Mutating a nanobody against a bacterial lyase-family enzyme

The target was a bacterial catechol 2,3-dioxygenase-like enzyme of the lactoylglutathione lyase family.

Target sequence: MSASSAGLPRGIDHIGMTVPDLEAAARFLTEAFGAVALYDNVTEDDPQQGPDAEETLGLPPGTSVQHMRMMRLGNGPSIELFEMRSPASRQKAAIASDYGLQHFAVYVDDVDAAVARFEAAGGHVLTAPKELLGIEKGAGNAFCYGRTPWGGLVELISWPGEAPWERTAPAPRYRPPPRD

Starting nanobody, numbered sequentially along the chain: EVQLQASGGGFVQPGGSLRLSCAASGYTDGFYFIGWFRQAPGKEREFVSAINIYADDITYYADSVKGRFTISRDNSKNTVYLQMNSLRAEDTATYYCAPLRFSNVVGRSAVADYWGQGTQVTVSS

Computed backbone of the complex, before any changes:
Amino acid sequence: MSASSAGLPRGIDHIGMTVPDLEAAARFLTEAFGAVALYDNVTEDDPQQGPDAEETLGLPPGTSVQHMRMMRLGNGPSIELFEMRSPASRQKAAIASDYGLQHFAVYVDDVDAAVARFEAAGGHVLTAPKELLGIEKGAGNAFCYGRTPWGGLVELISWPGEAPWERTAPAPRYRPPPRD
Amino acid sequence: EVQLQASGGGFVQPGGSLRLSCAASGYTDGFYFIGWFRQAPGKEREFVSAINIYADDITYYADSVKGRFTISRDNSKNTVYLQMNSLRAEDTATYYCAPLRFSNVVGRSAVADYWGQGTQVTVSS
């Protein structure tokens, strides 16, 4: 066994997301994506705050975590929702050109149906679904970007067809297992 | 409790411009948009424009005002603006701003949980 593999991750476990209203965000994820609440941690009765929490979690000074909820999203990584209070908060969504996590994508079998659910739940799609092009082109390969009610950027994607990149890539790309 | 105060109305000739302001104070829990509405004498209140309070580039406009009106927000002042250009006589109305839940904007009539005082816009030669 090579020591070089001992510290390697098995994959993304979850993505953390700060939202202005945790209960509203959780409802959106359930309605748009069928997400399921798994557990709460840190509730408003006992917020996580202070110098030790700031150092441990990388929080700006004076920031408190008011509420956390772990949300299971289908058969992929979970979404960890945070509601925080902070004197440093800009109270604005990041824009696509900000450095950092720019968006997350959810794999769907039917992009048109996913767009309908996303919009009905309160999301704002940027365009009608478009086919993937170039080395991602394939039968049925399509995507659509949208914004959550709090301005987060999300991609709805399906790639059931073989694409040119698969013939030369050094490894397969992860595709979440089908839902039941 | 959210308090919204509309201002900036006035008397203007056709083709002119006005900029309305909506100052917000208080807690905005559950509201994702601030919207502008208007009501002309003898008519029902109608939707004009809305802006997302977390993402300034998510905006909505009634067809009657697209291309002439621009909604914007100044985070540092907690203020929403409605820039009205190429004004027409049919734009004459009392203009109101209100906080909106997302469900109040998409696929629904212009309904808000709370209305502030309006500001009068009169377009006449």

Every structure and binding outcome described here was computed, and none was measured.

The first trial evaluated Y32I in the binder's CDR1 together with I53N and Y54L in CDR2, and the predicted effect on binding was unfavorable. Two aromatic side chains became aliphatic, and an isoleucine became polar. Neither the starting design nor the variant had a reliable placement on the target, so there were no contacts to explain the result. The starting design remained the current lead.

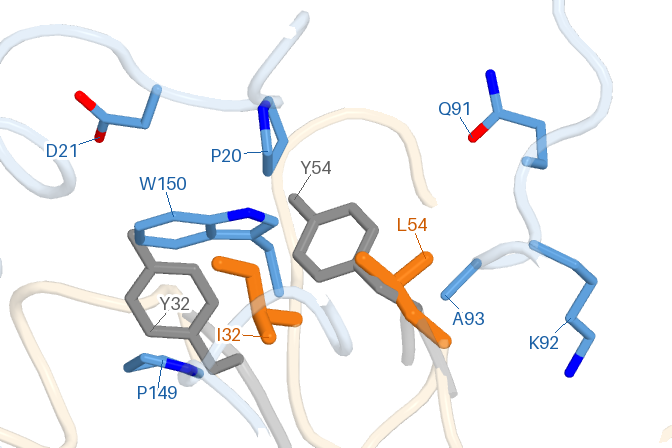
Close-up of Y54L and Y32I with target Pro20, Asp21, Pro149 and Trp150, showing old side chains in gray, new ones in orange and target residues in blue. Only one of the repeated predictions is pictured each time, with dashes for its possible hydrogen bonds; the text counts only contacts that most of the models share.

Relative to the current lead, Y54A weakened the predicted association with the target. Alanine removed the whole phenol ring from this CDR2 position. The tyrosine may have offered useful surface, but with both complexes uncertain, no lost contact could be identified. Tyr54 stayed.

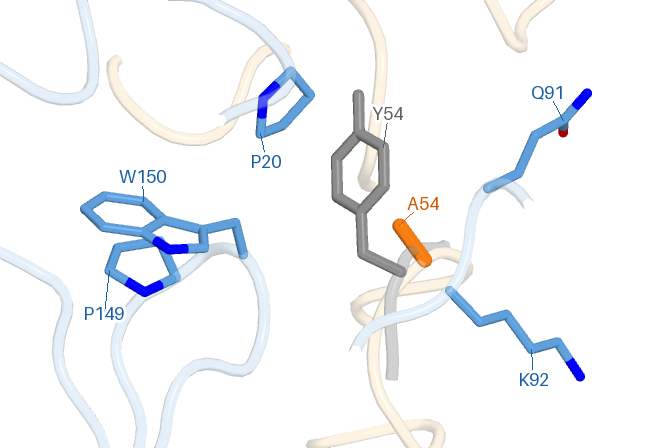
Close-up of Y54A with target Pro20, Gln91, Lys92, Pro149 and Trp150.

The combination of Y32F, N52S and F102Y was a predicted setback. It took a hydroxyl from CDR1, shortened a polar side chain in CDR2 and added a hydroxyl in CDR3. The binding arrangement was still unresolved, and the result could not be assigned to any one mutation. All three were set aside.

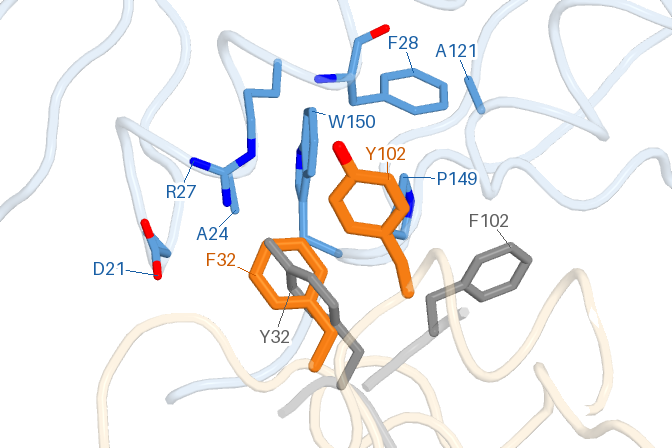
Close-up of F102Y and Y32F with target Ala24, Arg27, Ala121, Pro149 and Trp150.

Under N52S alone, predicted binding was impaired. Serine can form hydrogen bonds, but it has a shorter reach than asparagine and lacks the amide. Whether that mattered was unclear without a dependable model of the complex. The binder kept Asn52.

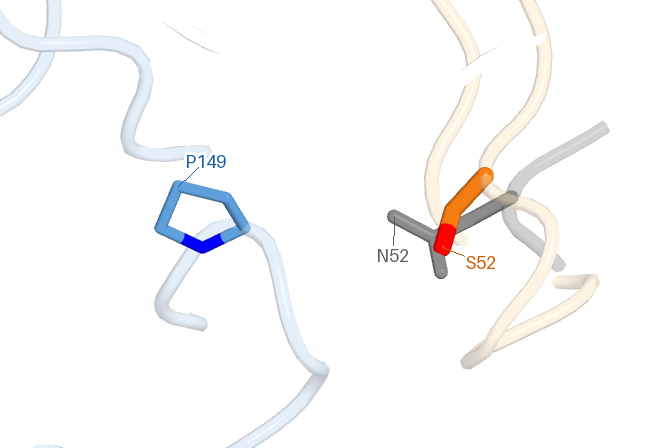
Close-up of N52S with target Pro149.

The D56N variant was predicted to bind worse and was dropped. This CDR2 mutation removed a negative charge while nearly preserving shape. That suggested the charge was useful, although neither design was placed firmly enough to reveal a partner for it.

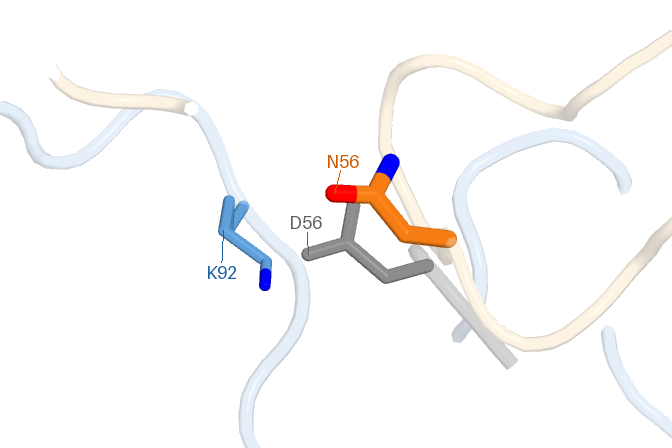
Close-up of D56N with target Lys92.

The model suggested that F102A left affinity higher than before. The nanobody now took a well-defined position, with its CDR3 Ala102 resting against Gly122 and Pro149 in two target loops. Glycine and proline can make a compact surface that a methyl group covers well, and the phenyl ring may have been too large to let the proteins meet. This variant became the current lead.

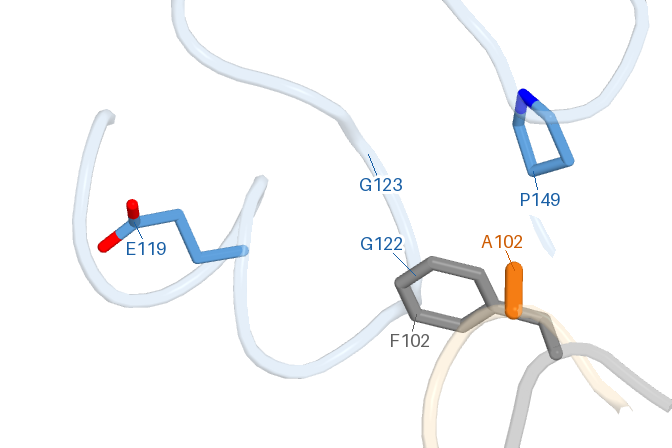
Close-up of F102A with target Glu119, Gly122, Gly123 and Pro149.

V106T, also in CDR3, was evaluated next, and the prediction was favorable. Val106 had made no consistent contact, whereas Thr106 formed a hydrogen bond to the backbone of the target's helical Glu119 and lay against Gly122 and Gly123. Threonine has almost the shape of valine, with a hydroxyl replacing one methyl, so the gain probably came from offering a polar partner to exposed backbone. V106T joined F102A in the current lead.

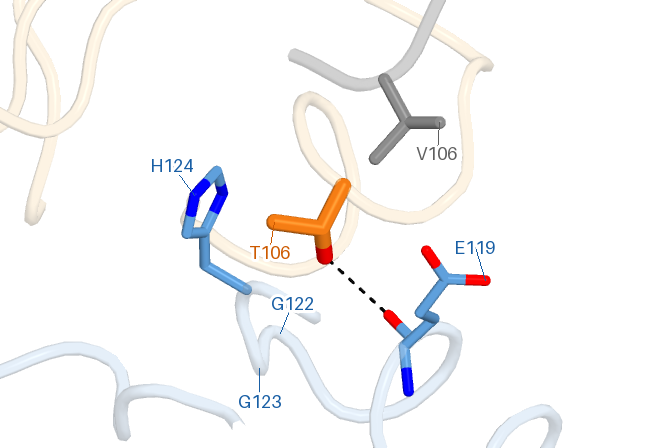
Close-up of V106T with target Glu119, Gly122, Gly123 and His124.

Compared with that lead, T106P weakened the modelled association. Pro106 kept neither the hydrogen bond to target Glu119 nor the packing on the two glycines, and the binder's framework Asn75 also lost contact with target Lys92. Proline cannot donate a hydrogen bond and restricts the backbone, and either property could have hurt. Thr106 was retained.

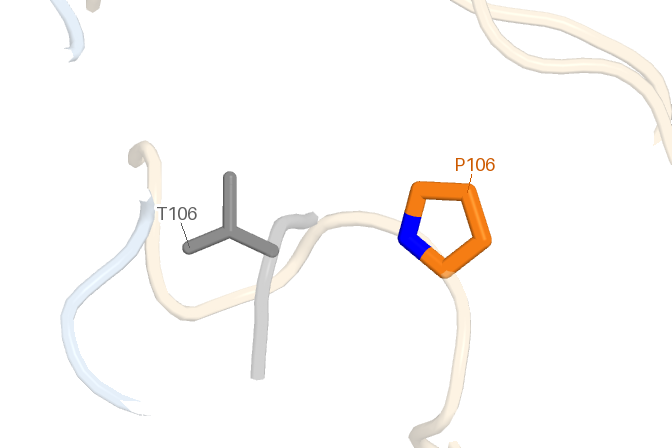
Close-up of T106P, with the old binder laid onto the new pose.

T106K amounted to a setback in the predictions. A lysine near the target's Glu119 might look like a chance for a salt bridge, but Lys106 only grazed that residue and gave up the hydrogen bond and glycine packing. Threonine had engaged the glutamate's backbone, a job for which a long, flexible side chain seemed poorly suited. The lead was unchanged.

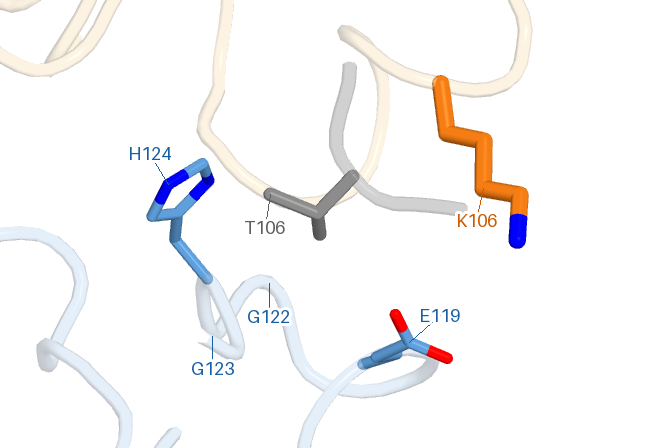
Close-up of T106K with target Glu119, Gly122, Gly123 and His124.

With T106L, computed binding was severely impaired. Leu106 held no lasting contact where threonine had engaged target Glu119, Gly122 and Gly123. Taken with valine, proline and lysine, this suggested that the site rewarded a side chain that was both short and polar. Leucine was neither, and it was discarded.

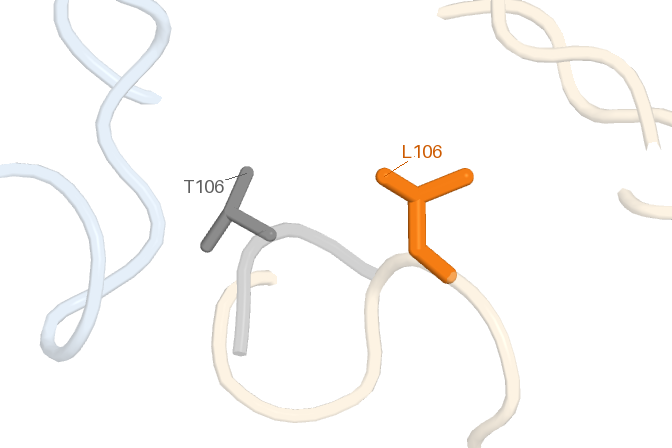
Close-up of T106L, with the old binder laid onto the new pose.

The I58E variant, in CDR2, was expected to bind worse and was not kept. The binder's Ile58 had packed against target His124 and the strand residue Arg147. Glu58 stayed against Arg147 and formed a salt bridge with it, but no longer touched His124.

The changes spread well beyond that position. The binder's Phe33, Asp56 and Asp57 gained packing on target His124, Lys92 and Ile95, respectively. Meanwhile, its Gly30 lost a backbone hydrogen bond to Asp21, Tyr32 left Ala24, and Tyr60 lost a hydrogen bond to His124. The interface appeared to have shifted, at a cost the new salt bridge did not repay.

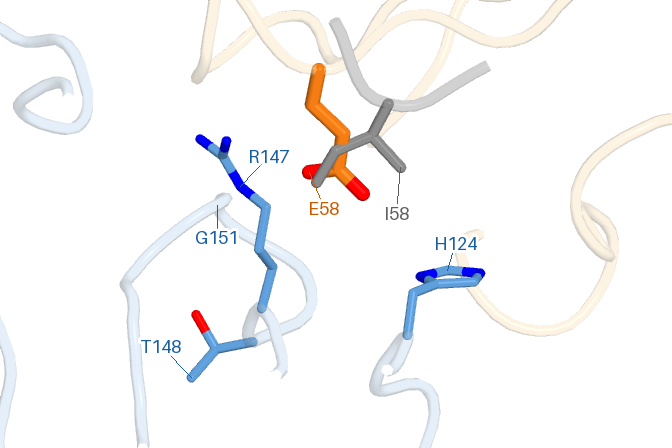
Close-up of I58E with target His124, Arg147, Thr148 and Gly151.

According to the model, I58T left affinity far lower than before. Where Ile58 had rested on target His124 and Arg147, the variant had no reliable placement at all. Threonine is branched like isoleucine but smaller and more polar, and it probably covered too little of the histidine ring and the arginine's flank. Ile58 stayed.

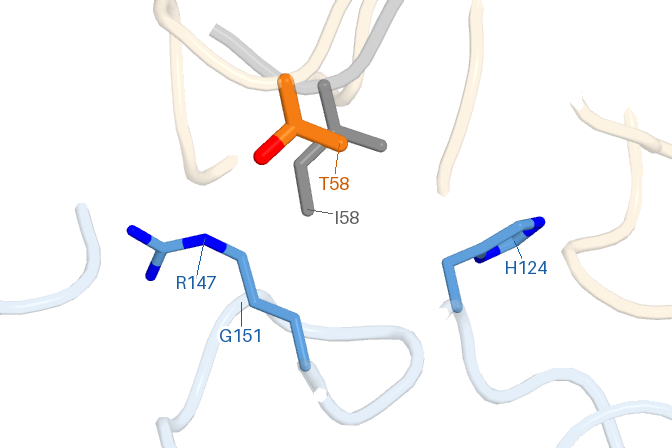
Close-up of I58T with target His124, Arg147 and Gly151.

N52K was evaluated for its effect on binding, and the predicted effect was strongly unfavorable. In the current lead, the binder's Asn52 formed a hydrogen bond to the backbone of target Pro149. With lysine there, the complex was no longer well defined. Since the shorter serine had also done worse on the starting design, asparagine's particular reach and amide geometry may have been what suited this spot. The mutation was rejected.

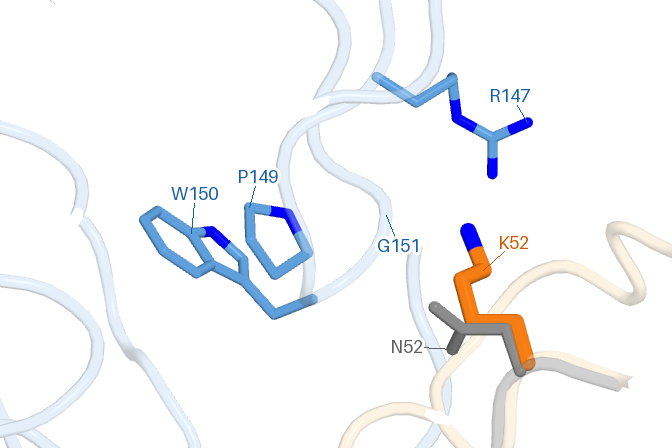
Close-up of N52K laid onto the earlier design's pose, with target Arg147, Pro149, Trp150 and Gly151.

Relative to the current lead, Y32F, I58Y and R108V together weakened the predicted association. The binder's Phe32 packed on target Ala24, Pro149 and Trp150, just as tyrosine had. Tyr58 kept the contacts with His124 and Arg147, added Gly151, and hydrogen-bonded to the backbone of Arg147 and Thr148. In CDR3, Val108 lost the faint contact that arginine had made with Glu119.

Elsewhere, the binder's Thr106 lost its hydrogen bond to target Glu119 and Asn75 left Lys92, while Arg101 moved away from the like-charged Arg27. The gains around position 58 may have been outweighed by the losses, though no single mutation could be blamed. None was carried forward.

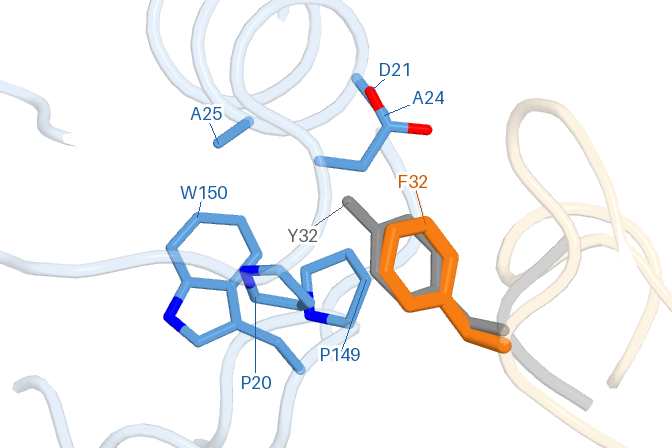
Close-up of Y32F with target Pro20, Asp21, Ala24, Pro149 and Trp150.

The combination of Y32F, S103A and N104D was a predicted improvement. Phe32 again preserved the packing on target Ala24, Pro149 and Trp150, a largely nonpolar patch suited to an aromatic ring. In CDR3, Ala103 brushed target Ala120, Ala121 and Gly122 as lightly as serine had, and position 104 made no persistent contact before or after. The contacts therefore did not explain the gain, and the credit belonged to the set. All three entered the current lead.

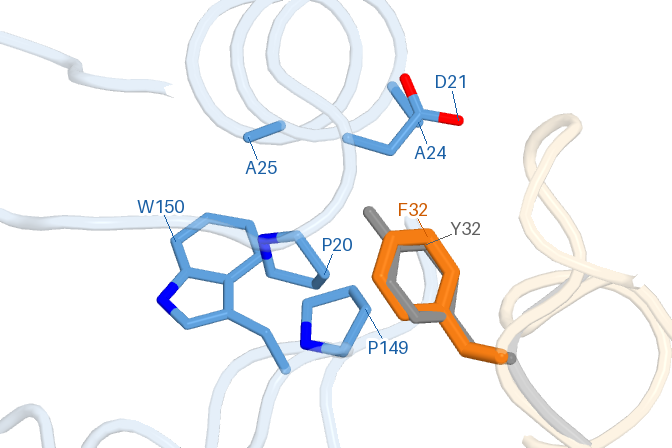
Close-up of Y32F with target Ala24, Ala25, Pro149 and Trp150.

Under G30T, I53M and A102L, modelled binding was greatly impaired. The binder's Gly30 in CDR1 had made a backbone hydrogen bond to target Asp21, which Thr30 only skimmed. Ile53 had lightly touched Gln91 and Lys92, and Met53 reached only Gln91. Leu102 still packed on Gly122 and Pro149, but the binder's Tyr60 lost its packing on His124, and Thr106 lost both Gly123 and the hydrogen bond to Glu119. Added bulk at 30 or 102 may have pushed the surfaces apart, although the trial could not separate the causes. The lead stood.

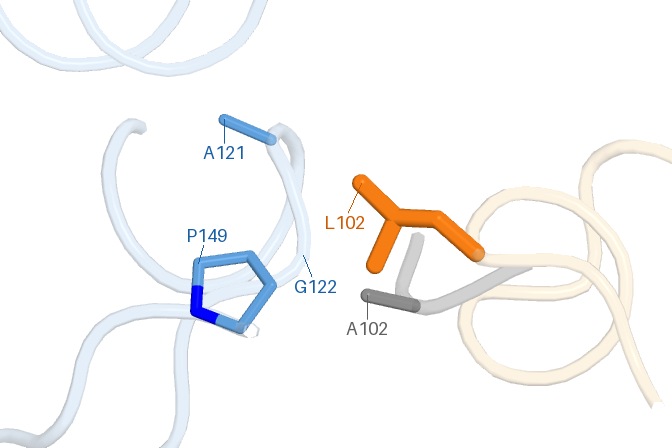
Close-up of A102L with target Ala121, Gly122 and Pro149.

The variant carrying F32I, Y54R and G107M was predicted to bind much worse and was dropped. In the lead, the binder's Phe32 covered target Ala24, Pro149 and Trp150, while Tyr54 packed on Pro20 and Trp150 and shared a backbone-to-backbone hydrogen bond with Ala93. Gly107 in CDR3 just touched Glu119. The variant could not be placed with confidence. Losing both rings around Trp150 was a plausible cause, but so was putting a long side chain where glycine had been.

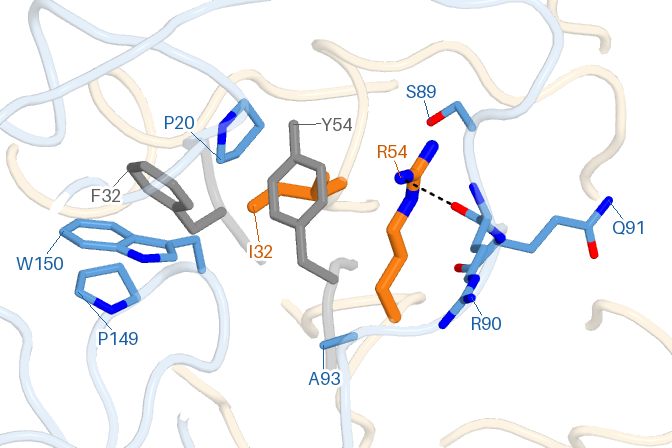
Close-up of Y54R and F32I with target Pro20, Gln91, Ala93, Pro149 and Trp150.

The model suggested that A103I left affinity much lower than before. Ile103 lost alanine's light contact with target Ala120, Ala121 and Gly122. The binder's Ala102 also came away from Gly122 and Pro149, and Thr106 lost its hydrogen bond to Glu119. Serine and alanine had both been accommodated, so the bulky, branched isoleucine probably displaced this stretch of CDR3. Even a residue with little contact could evidently be limited in size. Ala103 was retained.

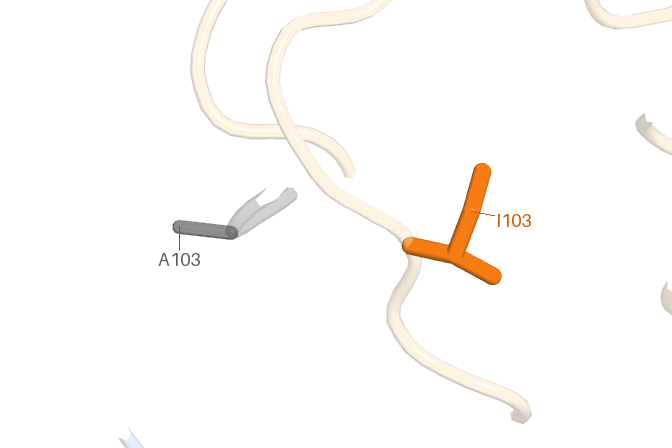
Close-up of A103I, with the old binder laid onto the new pose.

The best design overall carried Y32F, F102A, S103A, N104D and V106T. It was predicted to bind far better than the starting nanobody, and its modelled interface was well defined.

Final sequence: EVQLQASGGGFVQPGGSLRLSCAASGYTDGFFFIGWFRQAPGKEREFVSAINIYADDITYYADSVKGRFTISRDNSKNTVYLQMNSLRAEDTATYYCAPLRAADVTGRSAVADYWGQGTQVTVSS

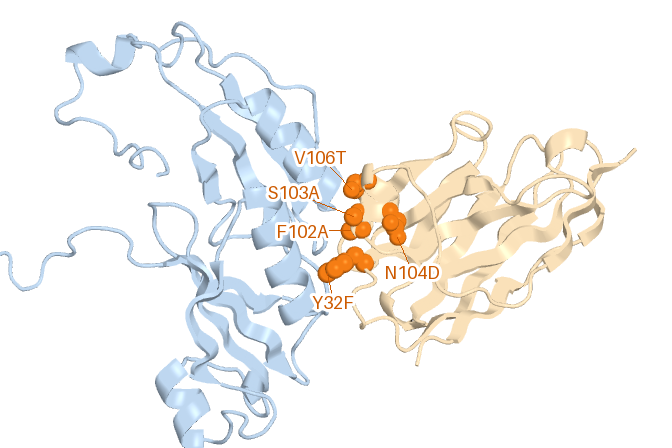
The whole final complex, with the target in pale blue, the binder in pale orange and side chains that differ from the start as orange spheres.

For this target, the predictions favored small CDR3 side chains against the stretch from Glu119 to Gly123. The clearest gains came from binder Ala102, packed on Gly122 and Pro149, and Thr106, hydrogen-bonded to the Glu119 backbone. Position 103 also did best when small. Around the target's Trp150, they favored keeping aromatic rings at binder positions 32 and 54, the first reaching Ala24 and Pro149 and the second Pro20. They also favored Asn52 for its hydrogen bond to the Pro149 backbone and a hydrophobic Ile58 against His124 and Arg147.

Further modelled support came from the binder's Gly30 hydrogen-bonding to target Asp21, framework Tyr60 packing on and hydrogen-bonding to His124, and Asn75 resting on Lys92. Acidic CDR2 residues suited the target's positive charges, with Asp56 paired to Lys92 and Asp57 to Arg147. Binder Arg73 and Arg101 remained near the like-charged Lys92 and Arg27, respectively, and neither was tested.

The predictions disfavored bulk at binder positions 102 and 103, every tested alternative to threonine at 106, shorter or longer replacements for Asn52, smaller polar or acidic residues at 58, and neutralizing Asp56. They also argued against trading established contacts across the interface for one attractive new interaction.